User: The target is a jacalin-type lectin domain-containing protein from Tachysurus.

Target sequence: MTSIREVGGTGGKPFNFNGIETGTLLKRIQVWEGDSQIKAVMVWLTDDRSEQFGVMAGSQREFTFEKDEIFTSLSLWPDEDGTHLGAIKFTTNVGNQFYASMKSGTLQAEVKVDVATGKCIGIQGRSGAAINSFGFIMVKMLSA

Starting minibinder sequence: DLEALLEYAKSLLEQGEKDKFLEVARSFLRNSKEKYSERARNSFLFKIAFAADEDERRRRAAQ

Folding the sequences together gives this model.
Amino acid sequence: MTSIREVGGTGGKPFNFNGIETGTLLKRIQVWEGDSQIKAVMVWLTDDRSEQFGVMAGSQREFTFEKDEIFTSLSLWPDEDGTHLGAIKFTTNVGNQFYASMKSGTLQAEVKVDVATGKCIGIQGRSGAAINSFGFIMVKMLSA
Amino acid sequence: DLEALLEYAKSLLEQGEKDKFLEVARSFLRNSKEKYSERARNSFLFKIAFAADEDERRRRAAQ
Repeated sequence: MTSIREVGGTGGKPFNFNGIETGTLLKRIQVWEGDSQIKAVMVWLTDDRSEQFGVMAGSQREFTFEKDEIFTSLSLWPDEDGTHLGAIKFTTNVGNQFYASMKSGTLQAEVKVDVATGKCIGIQGRSGAAINSFGFIMVKMLSA
Repeated sequence: DLEALLEYAKSLLEQGEKDKFLEVARSFLRNSKEKYSERARNSFLFKIAFAADEDERRRRAAQ
């Protein structure tokens, strides 16, 4: 089973980018922090396929997972009016942390996301000129 | 053979045999490490997980 918690609003066009058919996982993420919302994300899977969503503007933050590195916590925040993604934070099993946030305004309440197995197979959400909504696709079961 | 195993697992879901479906997945996890590449194992497991999610959505929508 998989789980997704999308955070943000309902504007923009839907996207889904995943490694189900190829058996691949999230490898690298870049996030562009705008003034009042997250403007863009770009992700790479472990087979080096990549996709970009939104408009790459603002400050860039980046994280690359090592082999067998998995999520141990995940939080997402809506922006001030709940129409876009405002911030992303996660930690990993080797003690690494990633945080990317809009530069100004007040985030809405933190959404703590159950990371399940900690394995991420992709992303899903909505985008246009910015990231309207966003979630990681987490593997929920089948840990041996 | 992975395609056949996936179709068997899906048929168990269609029959409502959720416990047997989960055991197919667990048995595959235990027994596949030396037979299949990591990507092939992952692809099977991800397709199984997705199939379970689709089946649950289908059953809830029918109620």

Reply: All structures and binding changes discussed here are computational predictions rather than experimental observations.

User: The binder's Asp53, in helix 3, packs against the target's Met1 and Thr2 and hydrogen-bonds to Thr2, including its backbone. Does Asp53Phe leave the predicted affinity intact?

Reply: No, predicted affinity drops. Phenylalanine only grazes those residues, and the binder's Leu45 loses contact with target Leu142. The ring cannot replace aspartate's hydrogen bonds, which probably explains the decline. The starting design remains the current lead.

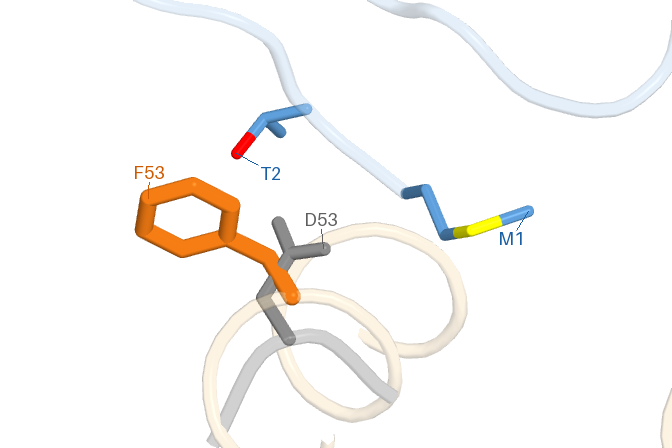
Asp53Phe beside target Met1 and Thr2, with the old side chain gray, the new one orange and target residues blue. Throughout, dashed lines are the polar contacts of just the one model drawn; a bond that most other predictions lack is treated as absent in the text.

User: Ile48, also in helix 3, has no lasting contact with the target. How should Ile48Met rank against the current lead?

Reply: Above it in predicted binding, so Met48 is carried forward. It brushes target Met141, and the binder's Phe21 now packs there too, although Leu45 leaves target Leu142. A flexible, unbranched side chain may help the binder settle against this hydrophobic patch.

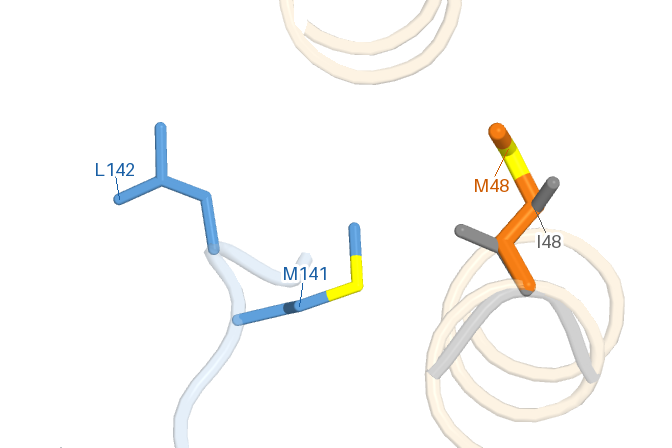
Ile48Met near target Met141 and Leu142.

User: Leu22 in helix 2 grazes target Met141, while Phe46 in helix 3 packs against target Ile20, Gly23, Leu25, Ile121 and Val139. Does Leu22Phe + Phe46Gln strengthen the modelled hold on the target?

Reply: No, predicted binding gets much weaker, and the binder cannot be placed with confidence. Putting a polar amide into a hydrophobic pocket is the likely cause, though a contribution from Phe22 cannot be excluded.

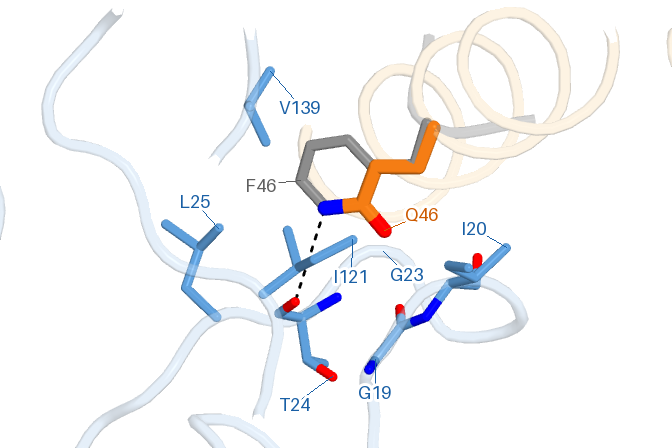
Phe46Gln among target Ile20, Gly23, Leu25, Ile121 and Val139.

User: In helix 3, Glu38 forms a salt bridge with target Lys67 but lies near the like-charged target Asp68, and Phe50 lightly touches target Ile20. Does computed affinity survive Glu38Gly + Phe50Trp?

Reply: Yes, it stays about the same, and the current lead is kept. Gly38 loses both the attraction and the repulsion. Trp50 packs against target Ile4 and Ile20, and the binder's Lys47 also reaches Ile20. Either the salt bridge is worth little overall, or the added packing makes up for it.

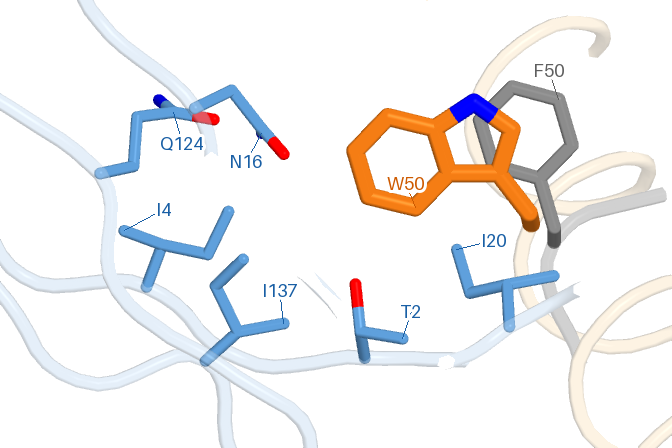
Phe50Trp near target Ile4 and Ile20.

User: Glu38 still pairs with target Lys67, and Ala49 in helix 3 rests against target Met1 and Met141. Where should Glu38Ser + Ala49Val rank?

Reply: Far below the current lead in predicted binding, with no reliable bound arrangement. Since losing Glu38 is tolerated in the glycine design, suspicion falls on Val49, whose branched side chain may crowd a spot that fits alanine. The two mutations are not separated, however.

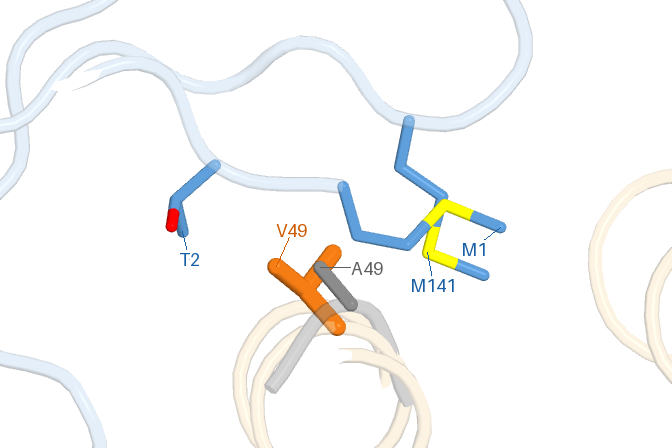
Ala49Val near target Met1, Thr2 and Met141.

User: In helix 3, Arg39 packs against target Thr24 and Asp47 and hydrogen-bonds to the backbone of target Thr46, while Arg41 lies against target Ala144. Is Arg39Lys + Arg41Glu predicted to tighten binding?

Reply: No, modelled binding becomes much weaker, and both arginines stay. Lys39 keeps only the Thr24 contact, and Glu41 has no consistent target partner. Lysine preserves the charge but lacks arginine's broad hydrogen-bonding tip, which may matter here, as may the charge reversal at 41.

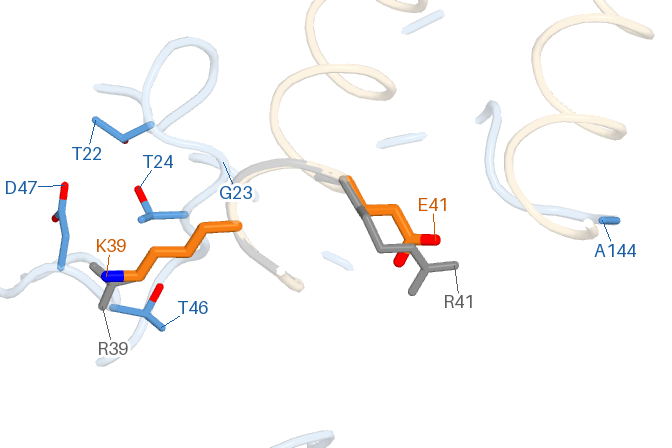
Arg39Lys + Arg41Glu with target Thr24, Thr46, Asp47 and Ala144.

User: Leu29 in helix 2 skims target Leu142, Ser143 and Ala144. Ser43 in helix 3 hydrogen-bonds to the backbone of target Ile20 and Glu21. Does Leu29Glu + Ser43Ala leave affinity unchanged in the predictions?

Reply: No, predicted affinity actually increases, and both mutations enter the current lead. Glu29 makes no persistent target contact, Ala43 sits lightly against target residues Ile20 through Gly23, and the binder's Ala49 loses target Met141. The contacts do not explain the gain. Perhaps alanine's preference for helices outweighs serine's hydrogen bonds, but either mutation could be responsible.

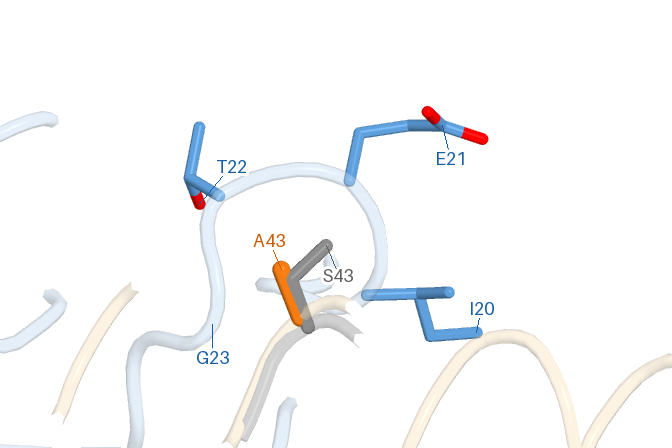
Ser43Ala beside target Ile20, Glu21, Thr22 and Gly23.

User: Ser37, in the loop before helix 3, has no regular target contact, and Phe50 now packs against target Ile20. How should Ser37Pro + Phe50Ala rank?

Reply: Above the current lead in computed binding, so both are carried forward. Pro37 stays clear of the target, and Ala50 still meets Ile20, so that contact needs no ring. Proline may stiffen the entry to the helix, or alanine may allow a closer fit; their effects are not isolated.

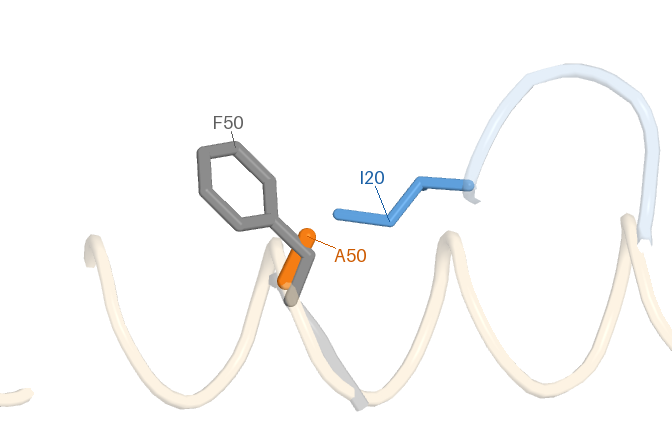
Phe50Ala next to target Ile20.

User: Glu29 now grazes target Met141, and Ala50 rests on target Ile20. Does Glu29Ile + Ala50Val strengthen the predicted grip?

Reply: No, predicted binding stays roughly where it is, and neither mutation is kept. Ile29 packs against target Leu142, Val50 retains Ile20, and the binder's Leu45 gains target Ser143 and Ala144. Extra contact along the target's possibly mobile tail seems to add little.

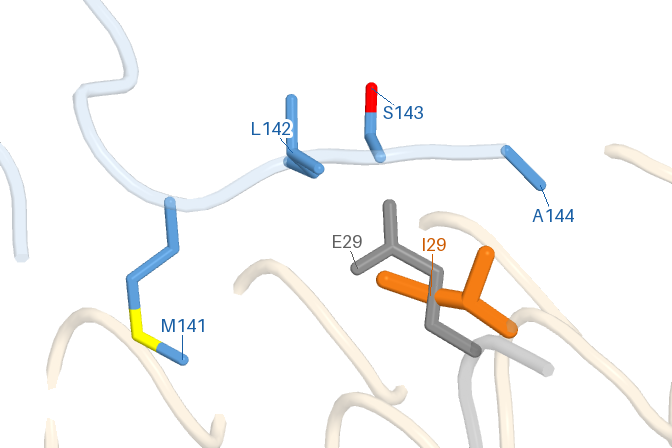
Glu29Ile near target Met141, Leu142, Ser143 and Ala144.

User: Leu6 in helix 1 does not engage the target, while Ala49 packs against target Met1. Is modelled affinity preserved with Leu6Phe + Ala49Leu?

Reply: No, it drops. Phe6 stays off the target, Leu49 reaches target Val139 as well as Met1, and the binder's Ala52 packs against Met1. However, the salt bridge from binder Lys47 to target Glu21 disappears. Bulk at 49 may shift the helix, consistent with the valine design, though Phe6 could also disturb the binder's fold.

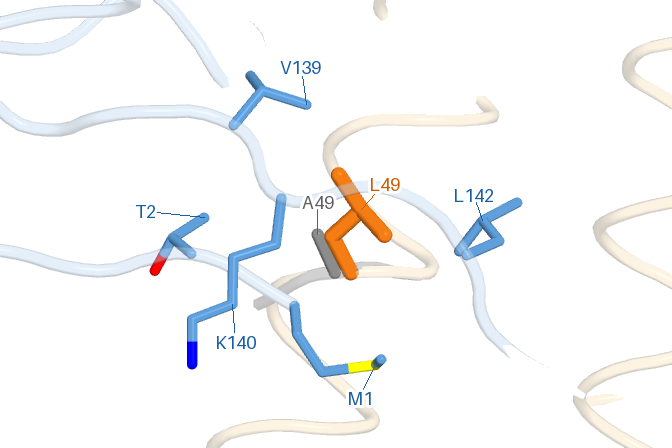
Ala49Leu near target Met1 and Val139.

User: Ala9 in helix 1 also has no stable contact with the target. Where should Ala9Gly rank?

Reply: Level with the current lead in predicted binding, and Ala9 is retained. Gly9 makes no contact either. Glycine generally destabilizes helices, but any such cost is not apparent this far from the interface.

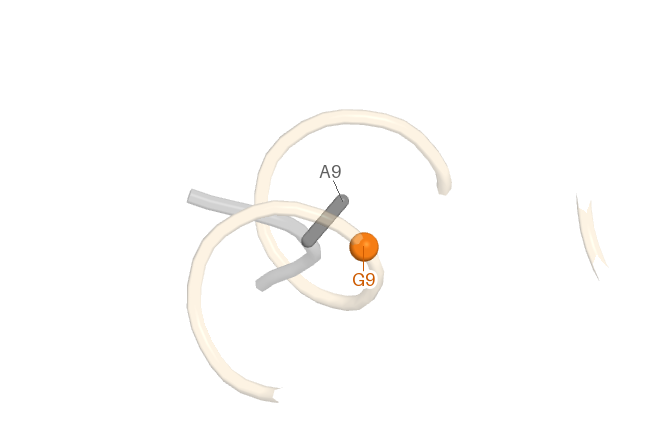
Ala9Gly, with no target residue close enough to be drawn.

User: Arg39 engages target Thr24, Thr46 and Asp47, and Met48 now just brushes target Leu142. Does Arg39Gln + Met48Leu improve computed binding?

Reply: No, it gets weaker. Gln39 keeps Thr24 but loses Asp47 and the hydrogen bond to Thr46, while Leu48 drifts out of contact. The pattern at 39 resembles lysine's, suggesting that arginine's reach and shape matter, although losing methionine may contribute.

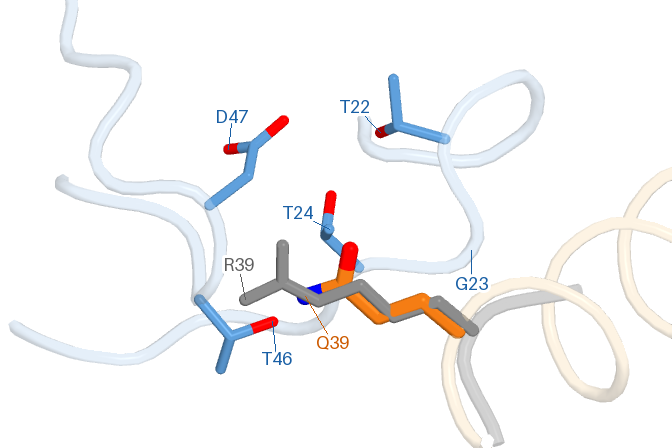
Arg39Gln near target Thr24, Thr46 and Asp47.

User: Glu38 lies by target Lys67 and Asp68, and Arg39 spans target Thr24, Thr46 and Asp47. Does Glu38Lys + Arg39Val leave the predicted affinity intact?

Reply: No, predicted affinity falls. Lys38 forms a salt bridge with Asp68 in place of the one with Lys67, but Val39 merely grazes target Thr22 and Gly23. Switching charge partners probably cannot compensate for losing arginine's contacts.

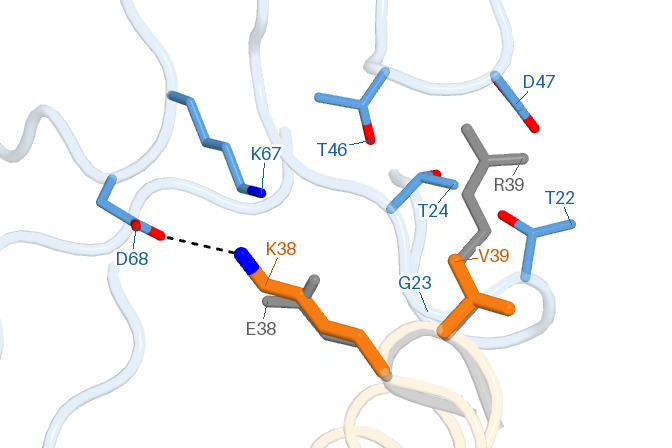
Glu38Lys + Arg39Val with target Thr22, Gly23, Thr24, Thr46, Asp47, Lys67 and Asp68.

User: Glu29 lightly touches target Met141, and Phe46 occupies the pocket lined by target Ile20, Leu25, Ile121 and Val139. How should Glu29Gln + Phe46Gln rank?

Reply: Far below the current lead in predicted binding, and the binder's placement is uncertain. Position 29 has accommodated quite different residues, whereas both designs with Gln46 lose a dependable bound arrangement. That points to the pocket needing a hydrophobic occupant.

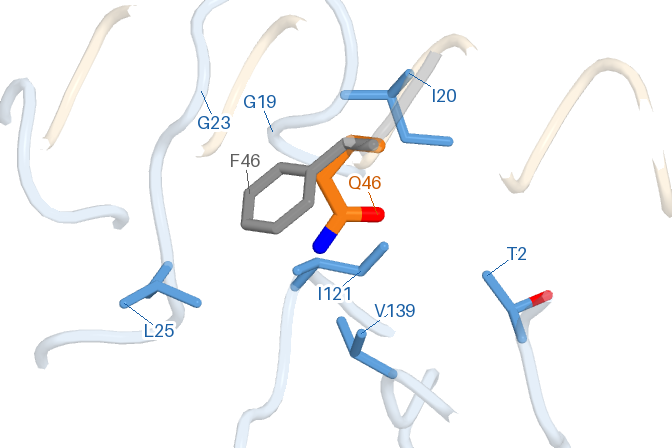
Phe46Gln, laid onto the earlier design's pose, among target Ile20, Leu25, Ile121 and Val139.

User: In helix 3, Met48 skims target Leu142 and Ala52 skims target Met1. Does Met48Tyr + Ala52Ser strengthen the modelled hold?

Reply: No, modelled binding gets much weaker. Tyr48 packs against target Met141 and Ser52 against Met1, but the binder's Asn42 loses its hydrogen bond to the backbone of target Gly23. The rigid ring may displace the helix, or serine may weaken it. Closer local packing does not guarantee a better fit overall.

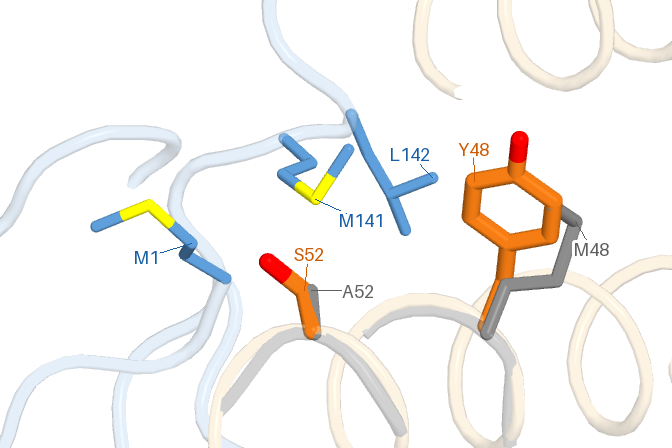
Met48Tyr + Ala52Ser near target Met1, Met141 and Leu142.

User: Ala43 sits lightly against the target loop and helix from Ile20 to Gly23, and Leu45, also in helix 3, grazes target Leu142. Does computed affinity hold up with Ala43Leu + Leu45Arg?

Reply: No, it drops sharply, and no trustworthy bound arrangement emerges. Leucine may be too large for a position so near the target's backbone, while arginine puts a charge beside a hydrophobic residue. Either could be responsible.

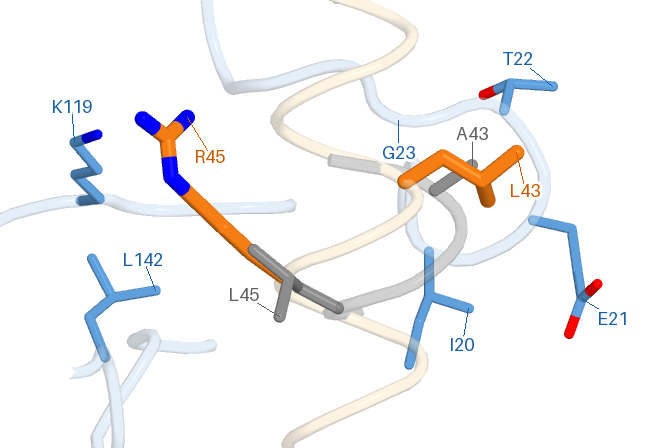
Ala43Leu + Leu45Arg with target Ile20, Glu21, Thr22, Gly23, Lys119 and Leu142.

User: Asp53 still packs against target Met1 and Thr2 and hydrogen-bonds to Thr2. Where should Asp53Thr rank?

Reply: Level with the current lead in predicted binding, so Asp53 stays. Threonine packs less but preserves the hydrogen bonds to Thr2, including its backbone, and the binder's Glu56 picks up Met1. Set beside the phenylalanine result, this suggests that hydrogen bonding matters more here than negative charge.

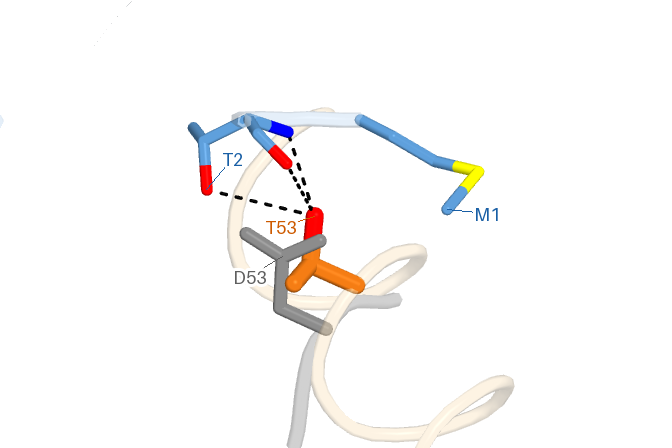
Asp53Thr beside target Met1 and Thr2.

User: Lys18 in helix 2 makes no sustained target contact, and Phe46 packs against target Ile20, Gly23, Leu25, Ile121 and Val139. Is Lys18Trp + Phe46Leu expected to strengthen binding?

Reply: No, predicted binding is much weaker. Trp18 stays off the target. Leu46 keeps Ile20, Gly23 and Ile121 but misses Leu25 and Val139, and the binder's Ala50 leaves Ile20. Binder Glu38 also moves away from target Asp68. Hydrophobicity alone seems insufficient, with leucine underfilling the pocket, although an indirect effect of Trp18 remains possible.

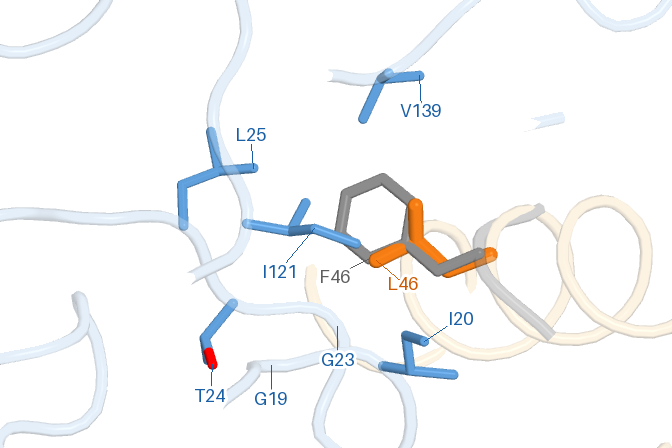
Phe46Leu among target Ile20, Gly23, Leu25, Ile121 and Val139.

User: Ala43 lies close to target Ile20 through Gly23, and Asp53 packs against target Met1 and Thr2 while hydrogen-bonding to Thr2. Does Ala43Lys + Asp53Asn leave the predicted affinity intact?

Reply: No, predicted affinity falls steeply. Asn53 reproduces aspartate's contacts. Lys43 packs against target Glu21, the binder's Lys47 loses its packing there, and Phe46 gains target Thr24. Lys43 is the likelier cause, apparently crowding a tight spot as leucine may, though it is not tested alone.

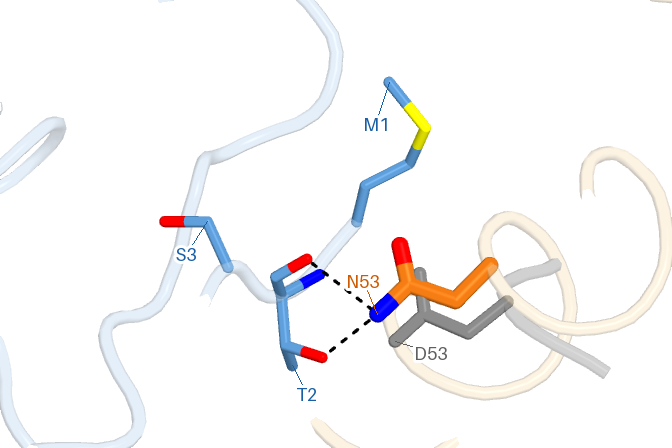
Asp53Asn near target Met1, Thr2 and Ser3.

User: Which design comes out best overall?

Reply: The one carrying Leu29Glu + Ser37Pro + Ser43Ala + Ile48Met + Phe50Ala. It is predicted to bind far better than the starting design, with a confidently modelled interface.

Final sequence: DLEALLEYAKSLLEQGEKDKFLEVARSFERNSKEKYPERARNAFLFKMAAAADEDERRRRAAQ

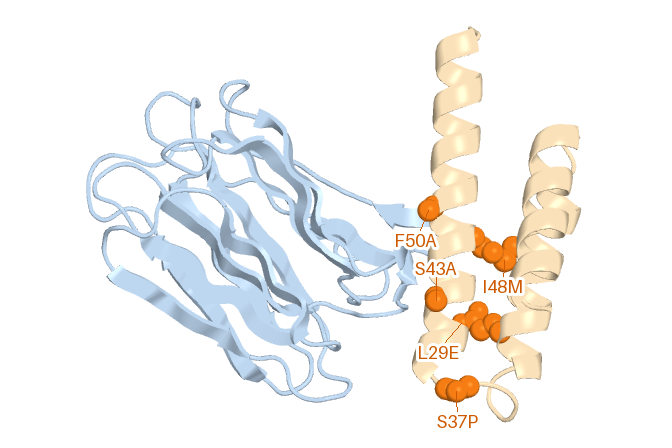
The whole final complex, with the target pale blue, the binder pale orange and side chains that differ from the start as orange spheres.

User: What does this target want from a binder?

Reply: The predictions favor an interface carried by the binder's helix 3. Phe46 fills the hydrophobic pocket formed by target Ile20, Gly23, Leu25, Ile121 and Val139. Arg39 reaches target Thr24, Asp47 and the backbone of Thr46, and position 53 suits a small hydrogen-bonding residue, aspartate or threonine, facing target Thr2. Binder Asn42 supports these by bonding to the backbone of target Gly23, as does Lys47 by pairing with target Glu21.

Around these binder anchors, the predictions favor alanine at 43 and 49, flexible methionine at 48, and proline at 37 together with alanine at 50. Positions 29 and 50 appear tolerant, and Glu38's salt bridge looks negotiable.

They argue against a polar or smaller residue at 46, replacing Arg39, bulk at 43 or 49, and an aromatic ring at 53 or possibly 48. Most of these lessons come from paired mutations and remain inferences, but added contacts repeatedly bring no predicted gain when the helix's existing interactions are disturbed.